Researcher: The target is RNA 2',3'-cyclic phosphodiesterase from Methylomonas, possibly just one domain of it: MKRLFFALWPDQNTRQQCQQVIQSLPGQGKPVVANNLHVTLVFLGNIDQARQIAITKAANTIDIQPMRLIFNHLNFWKKPAVVCLVAEQVDPAVSNLVAQLSMSARQLGIELDDRPYKPHITLLRKAKSQVNIDFNPIHWQSNSFCLVESCSTTSGVEYRVIERWTMPD

The starting nanobody, numbered sequentially along its chain, is: EVQLVESGGGLVQTGDSLRLSCAASGSTSSIYLMAWFRQAPGKQRELVARVSRSGKTYYADFAKVRFTISRDTAKQTVYLQMSSLRPEDTAVYYCAVVANARFYWGQGTQVTVSS

Predicted starting complex, target first:
Amino acid sequence: MKRLFFALWPDQNTRQQCQQVIQSLPGQGKPVVANNLHVTLVFLGNIDQARQIAITKAANTIDIQPMRLIFNHLNFWKKPAVVCLVAEQVDPAVSNLVAQLSMSARQLGIELDDRPYKPHITLLRKAKSQVNIDFNPIHWQSNSFCLVESCSTTSGVEYRVIERWTMPD
Amino acid sequence: EVQLVESGGGLVQTGDSLRLSCAASGSTSSIYLMAWFRQAPGKQRELVARVSRSGKTYYADFAKVRFTISRDTAKQTVYLQMSSLRPEDTAVYYCAVVANARFYWGQGTQVTVSS
């Protein structure tokens, strides 16, 4: 069993912009390390090898379009105790990908979150309150998506990219 | 919006072949994926096969030997050729497409395979 999710994986420039926003935040909570910054598409939970192979084959049949994201707000979500960058407008390419991945997962008997999809990057964990700072909106175009394993380690959570699907040139 | 019209269902015998058709109309330029699902009485709806805009196909394990999905892009029509049909293939077969960040579903066509 592996704890798996599909994600958009920020490039180095986007990660650096996220880190600059983190550095400007008040000293609260635990900053997310650069290597863990990501946009979750679909969280799959604990998945056996057979379902991992099957979901990978399903993902191989998805045509990839450029996915444009603009992160222009910081939101505090009290229940998970996080501060996130949020994209208020969602490029249909992202929503189409999430819909296809979600249907494939449900076909394999995977129970998914029914809440409306909100693309976001978590910047702080164990956060205490809303943060209001000015920052330049972060613009990013992704041409790929990934299957990622969430590994628990003694120093926290480590994310490992297992598979990547990239738009052909 | 996208509208879907299925045809080709019916009553057949074990070992027969059947071809399902589904024509899409409306805002069809936004269709990213076309698919067939099925639902037997008392069961969950399950994917049979799907085909992407670029022609990539994916089949459920039960379908990959006996069923073939194909797509006519000029007519925005998806087909499911079913061969060597068995009683366990008895179900309502649904056409589905992904467009505009949504799944659109047809009304379904009944396929019944007698012993």
């Amino acid at each position: 069993m592996k704890r798996l999710f599909f994600a958009l994986w920020p490039d180095q420039n986007t990660r650096q912009q996220c880190q600059q926003v983190i550095q400007s935040l008040p000293g609260q909570g635990k900053p997310v390390v650069a290597n863990n910054l990501h946009v979750t598409l679909v969280f799959l939970g604990n998945i056996d090898q057979a379902r991992q192979i099957a979901i990978t084959k399903a993902a191989n049949t998805i045509d990839i379009q450029p996915m444009r994201l603009i992160f222009n707000h910081l939101n505090f979500w009290k229940k998970p105790a996080v501060v996130c960058l949020v994209a208020e407008q969602v490029d249909p390419a992202v929503s189409n990908l999430v819909a296809q991945l979600s249907m494939s997962a449900r076909q394999l008997g995977i129970e998914l979150d029914d809440r409306p999809y909100k693309p976001h990057i978590t910047l702080l964990r164990k956060a205490k309150s809303q943060v209001n700072i000015d920052f330049n909106p972060i613009h990013w175009q992704s041409n790929s998506f990934c299957l990622v394993e969430s590994c628990s380690t003694t120093s926290g959570v480590e994310y490992r990219v297992i598979e990547r699907w990239t738009m052909p040139d | 919006e996208v509208q879907l019209v299925e045809s080709g269902g019916g009553l057949v015998q074990t070992g027969d072949s059947l071809r399902l058709s589904c024509a899409a109309s409306g805002s069809t330029s936004s269709i990213y994926l076309m698919a067939w699902f099925r639902q037997a009485p008392g069961k969950q709806r399950e994917l049979v096969a799907r085909v992407s805009r670029s022609g990539k196909t994916y089949y459920a394990d039960f379908a990959k030997v006996r069923f073939t999905i194909s797509r006519d892009t000029a007519k925005q029509t998806v087909y499911l050729q079913m061969s060597s049909l068995r009683p366990e293939d008895t179900a309502v077969y649904y056409c589905a497409v992904v467009a505009n960040a949504r799944f659109y579903w047809g009304q379904g066509t009944q396929v019944t395979v007698s012993s």

How does it sit?

Modeller: The structures and binding effects here are inferred by computation, not observed. The binder's CDR2 hydrogen-bonds to the target's loop residue Asp63 and to helical Ala58, Thr61 and Ser104. CDR1 touches target Gln65 and Gln100, while CDR3 and the framework lie along the target helix from Ser95 to Gln107.

Researcher: Take threonine in place of binder Ser52, which hydrogen-bonds to target Asp63, and serine in place of Ala101, which contacts target Ser95 and Asn96.

Modeller: By the model, this design is less likely to bind. It has no reliable pose, and either replacement could be responsible.

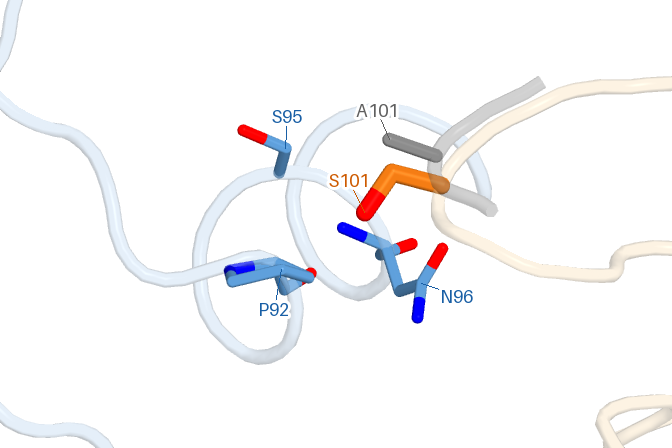
Serine in place of Ala101, overlaid on the parent pose near target Ser95 and Asn96, with the old side chain gray, the new orange and the target blue. Each close-up shows one of several predicted models, with close polar atoms joined by dashes; only those that persist from model to model count as bonds in the text.

Researcher: What about aspartate in place of Tyr32 and arginine in place of Lys56? The originals rest against target Gln65 and Thr61, respectively.

Modeller: Predicted binding is less likely. No dependable placement emerges to suggest why.

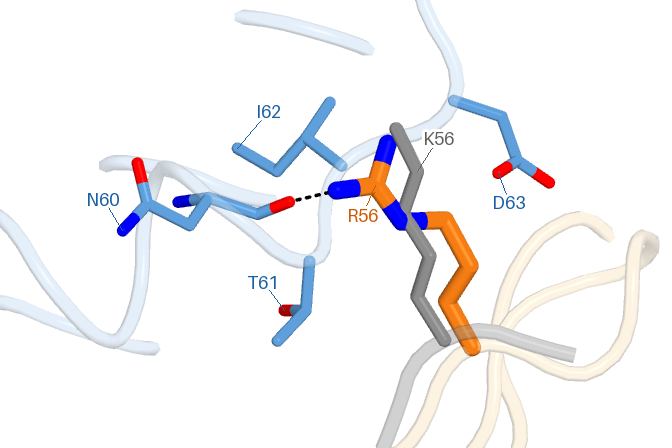
Arginine in place of Lys56, near target Thr61 and Asp63.

Researcher: And arginine in place of Ser54, which hydrogen-bonds to target Asp63, with tyrosine in place of Phe103, which touches target Met103?

Modeller: The model rates it less likely to bind, with an uncertain pose. Arginine could pair with aspartate in principle, but may be too bulky here. Its effect can't be separated from tyrosine's.

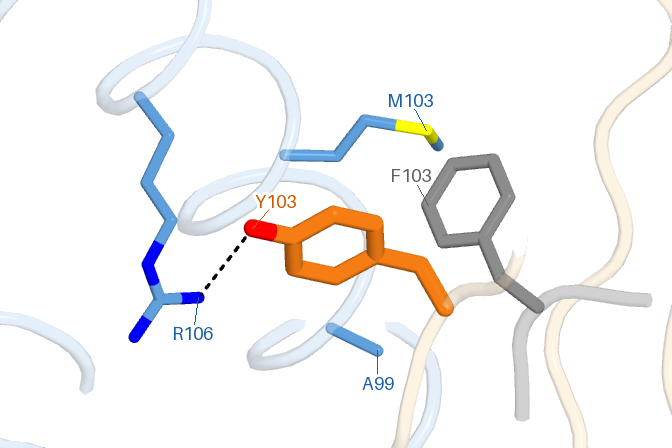
Tyrosine in place of Phe103, near target Met103 and Arg106.

Researcher: Suppose there is proline in place of Tyr32, target Gln65's neighbour.

Modeller: That design is far more likely to bind, by the model, and becomes the parent sequence, the basis for comparison. Proline lies against target Asn96 instead. Its compact ring restricts the backbone and may hold CDR1 in a shape that suits the helix.

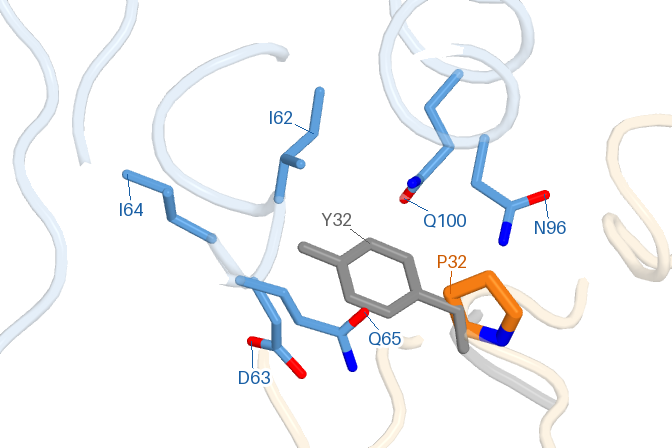
Proline in place of Tyr32, with target Gln65, Asn96 and Gln100.

Researcher: How about histidine in place of Ser54, whose backbone and hydroxyl both bond to target Asp63?

Modeller: Binding becomes far less likely in the model, which finds no convincing pose. The ring may crowd a turn that fits closely around the aspartate.

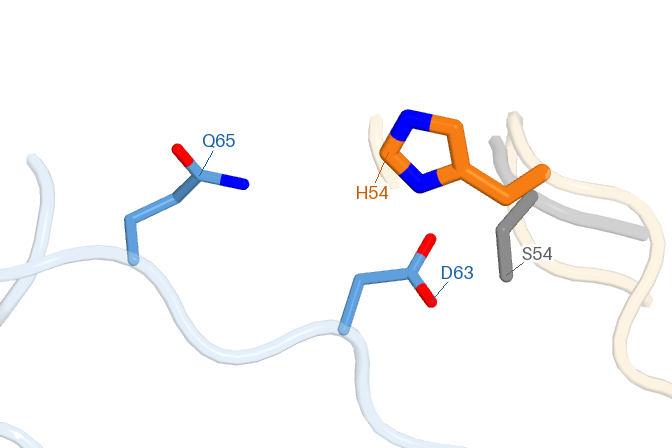
Histidine in place of Ser54, near target Asp63 and Gln65.

Researcher: Consider tyrosine in place of Leu33 and arginine in place of Lys56. In this parent, leucine touches target Gln100 and Met103, while lysine touches target Thr61 and forms a salt bridge with Asp63.

Modeller: The pair is predicted to be far less likely to bind, and its placement is unresolved. Both side chains grow, so crowding is plausible. Arginine at 56 appears in two unfavourable pairs, but never alone.

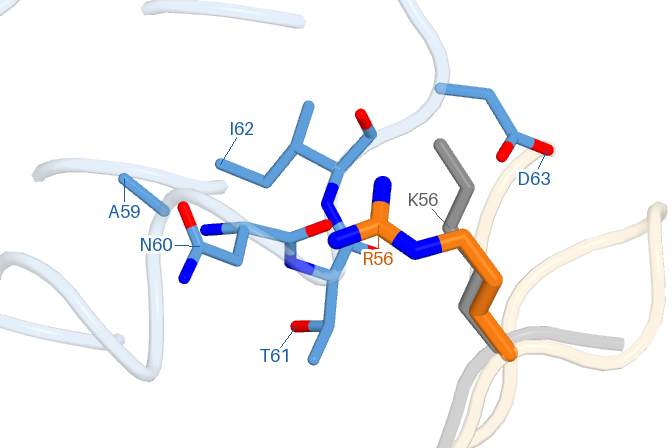
Arginine in place of Lys56, overlaid on the parent pose near target Thr61 and Asp63.

Researcher: What of threonine in place of Arg50 and leucine in place of Arg102? Arg50 hydrogen-bonds to target Thr61, Ser104 and the Ala58 backbone, and touches Met103. Arg102 has no consistent contact.

Modeller: By the model, it is far less likely to bind, with no trustworthy pose. I suspect position 50, since threonine is too short to bridge two helices as arginine does, but the pairing leaves that unproven.

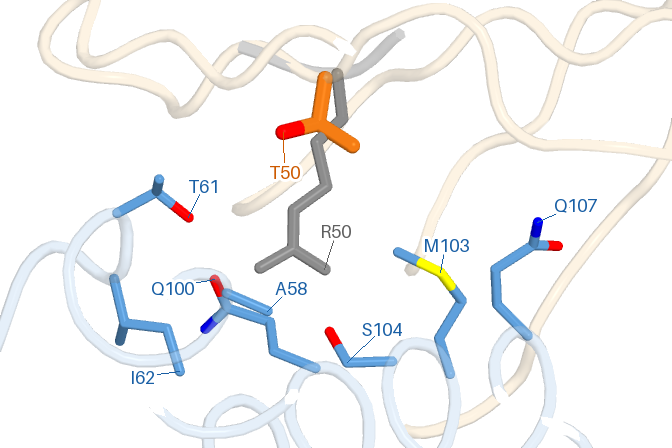
Threonine in place of Arg50, with target Ala58, Thr61 and Ser104.

Researcher: Take isoleucine in place of Val98, which touches target Gln100, and glutamate in place of Phe103, which touches target Met103.

Modeller: The model makes this design far more likely to bind, and it becomes the parent. Isoleucine reaches target Ala99, Gln100 and Met103. Glutamate keeps the Met103 contact and adds a salt bridge to target Arg106. Binder Arg50 now packs against target Ala58, while it and Leu33 leave Met103. Fuller packing and charge pairing could both contribute.

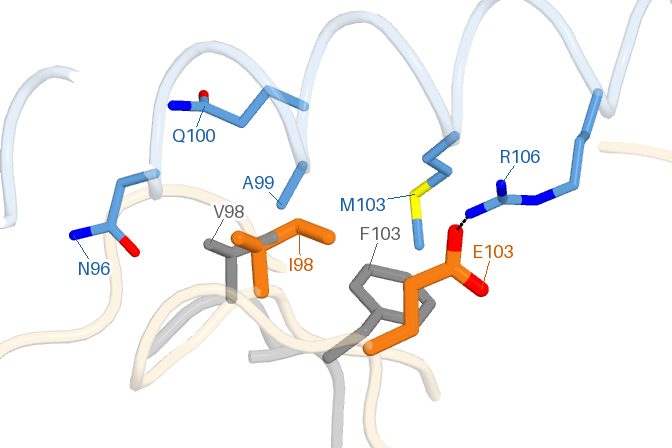
Isoleucine in place of Val98 and glutamate in place of Phe103, with target Ala99, Gln100, Met103 and Arg106.

Researcher: And tyrosine in place of Ala99, with asparagine in place of Ala101? Binder Ala99 only grazes target Asn96. Ala101 touches target Ser95 and bonds to Asn96 through its backbone.

Modeller: Predicted binding is far less likely. Those contacts persist, though binder Arg50 loses its packing against target Ala58. That hardly explains so large a drop. Perhaps the bigger side chains strain CDR3.

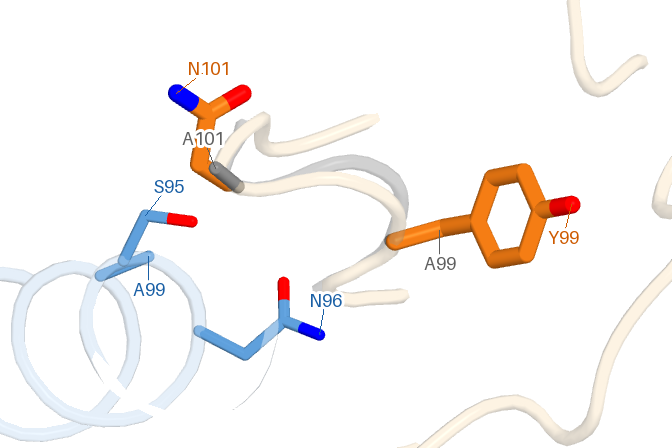
Tyrosine in place of Ala99 and asparagine in place of Ala101, near target Ser95 and Asn96.

Researcher: What about alanine in place of Thr57, which brushes target Thr61, and aspartate in place of Glu103, which contacts target Met103 and Arg106?

Modeller: This one is less likely to bind, by the model. Alanine still brushes Thr61, but aspartate loses the salt bridge and scarcely meets Met103. The same charge on a shorter side chain probably falls short, although alanine may also matter.

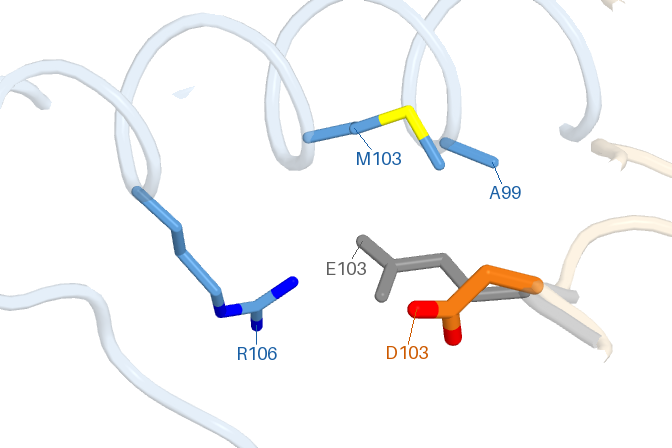
Aspartate in place of Glu103, near target Met103 and Arg106.

Researcher: Suppose there is lysine in place of Arg53, whose backbone bonds to target Asp63.

Modeller: The model finds it about as likely to bind, so the parent stays. The bond survives, presumably because it doesn't involve the side chain.

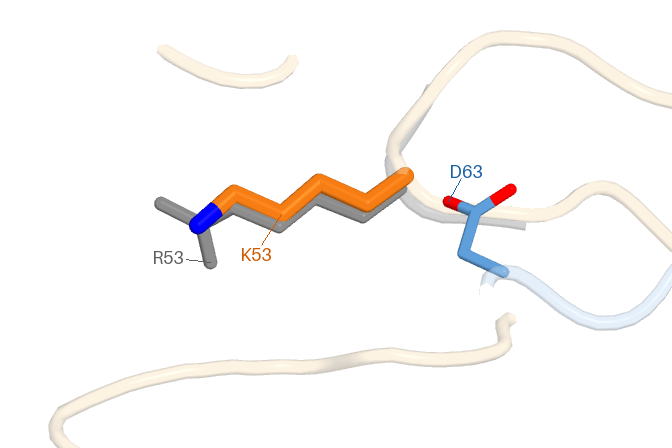
Lysine in place of Arg53, beside target Asp63.

Researcher: How about valine in place of Leu33, which rests on target Gln100?

Modeller: Binding is less likely, according to the model. Valine still touches Gln100, so the contacts don't explain it. Leucine's shape may simply fit better.

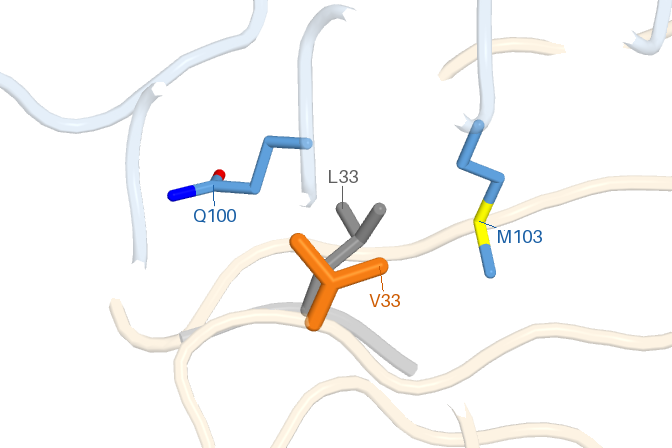
Valine in place of Leu33, near target Gln100 and Met103.

Researcher: Consider aspartate in place of Ser52 and isoleucine in place of Ser54. Both serines hydrogen-bond to target Asp63.

Modeller: The prediction is that it is far less likely to bind, and no firm pose appears. Both hydroxyls are gone. The new aspartate may repel Asp63, and isoleucine may crowd the turn.

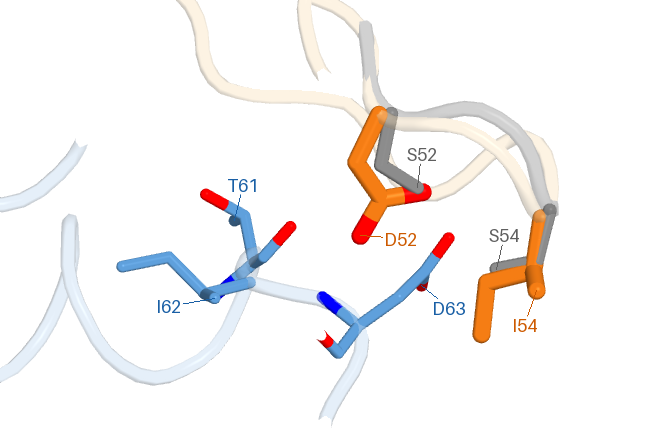
Aspartate in place of Ser52 and isoleucine in place of Ser54, overlaid on the parent pose near target Asp63.

Researcher: And leucine in place of Tyr58, which lies against target Lys57, Ala58 and Thr61?

Modeller: By the model, this design is more likely to bind, and it takes over as parent. Leucine touches only Ala58, so contact coverage doesn't explain the gain. A smaller nonpolar side chain may sit more comfortably against that helix.

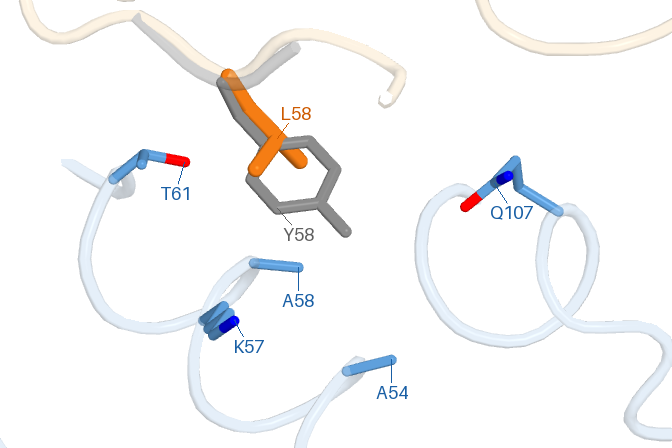
Leucine in place of Tyr58, with target Lys57, Ala58 and Thr61.

Researcher: What of isoleucine in place of Leu33, on target Gln100, and tyrosine in place of Ile98, on target Ala99, Gln100 and Met103?

Modeller: Together they are far less likely to bind in the model. Isoleucine keeps Gln100. Tyrosine retains only Met103 and adds a hydrogen bond to target Gln107. Binder Pro32, Phe37 and Leu47 lose their packing against target Asn96, Met103 and Gln107, respectively. The ring may wedge the surfaces apart, though position 33 could share the blame.

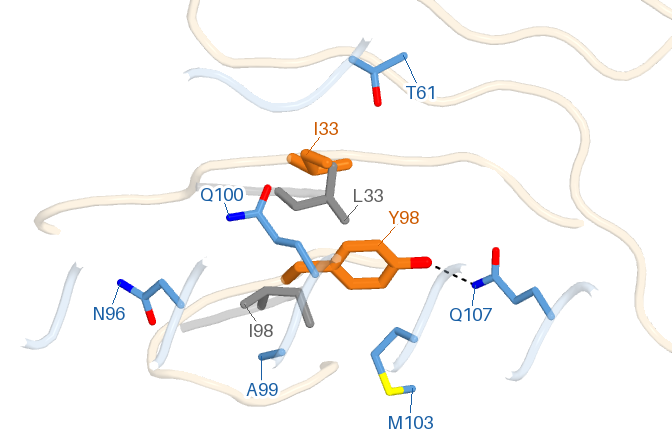
Isoleucine in place of Leu33 and tyrosine in place of Ile98, with target Gln100, Met103 and Gln107.

Researcher: Take glycine in place of Ser54, which bonds to target Asp63 through backbone and side chain.

Modeller: The predicted chance of binding is about unchanged, and the parent stays. The backbone bond remains, and binder Lys56 gains one to the target's Ile62 backbone. Given the histidine result, small size seems to matter more here than the hydroxyl.

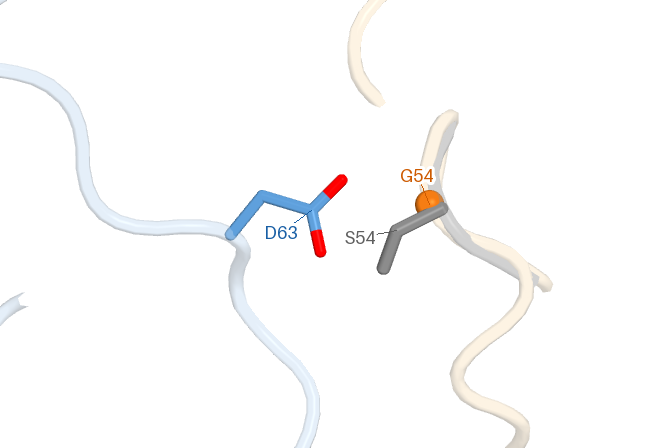
Glycine in place of Ser54, beside target Asp63.

Researcher: What about asparagine in place of Ser52, bonded to target Asp63, and tyrosine in place of Arg102, which now just skims target Ala99?

Modeller: The model judges it less likely to bind. Tyrosine also skims Ala99. Asparagine keeps the Asp63 bond, packs against Asp63 and Thr61, and bonds to the Thr61 backbone. Binder Lys56 gains a bond to the target's Asn60 backbone but loses its Asp63 salt bridge, which may outweigh the additions. Neither replacement is isolated.

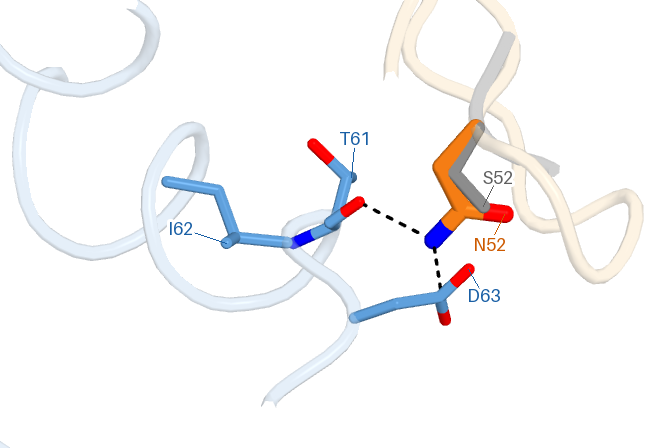
Asparagine in place of Ser52, with target Thr61, Ile62 and Asp63.

Researcher: Which design is best overall?

Modeller: The one carrying Pro32, Leu58, Ile98 and Glu103. It has a confidently modelled interface and is predicted to be far more likely to bind than the start. Its sequence is: EVQLVESGGGLVQTGDSLRLSCAASGSTSSIPLMAWFRQAPGKQRELVARVSRSGKTLYADFAKVRFTISRDTAKQTVYLQMSSLRPEDTAVYYCAVIANAREYWGQGTQVTVSS

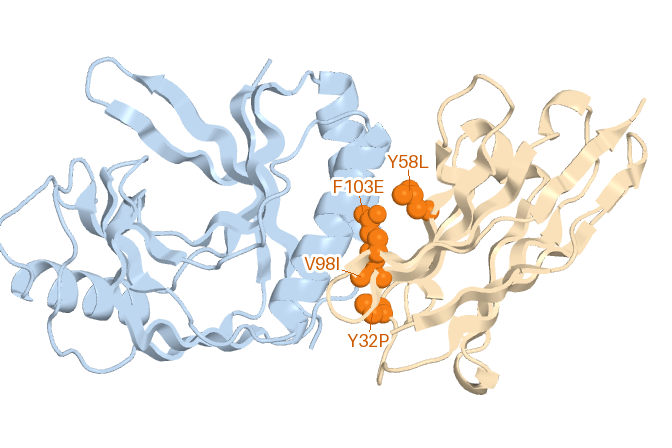
The final complex, with the target pale blue, the binder pale orange and side chains that differ from the start as orange spheres.

Researcher: What does this target want from a binder?

Modeller: Around target Asp63, the predictions favor serine at binder position 52, a backbone bond from 53, serine or glycine at 54, and lysine at 56. They keep Arg50 bridging target Ala58, Thr61 and Ser104, and prefer leucine to tyrosine at 58.

Along the target helix from Ser95 to Gln107, they favor close packing by binder Pro32, Leu33, Ile98 and Ala101, supported by framework Phe37 and Leu47. Glutamate at 103 supplies a negative charge with the reach for target Arg106.

They disfavor bulk at 54 and valine at 33. On the weaker evidence of paired replacements, they also argue against a negative charge at 52, large side chains at 98, 99 and 101, and shortening Arg50 or Glu103.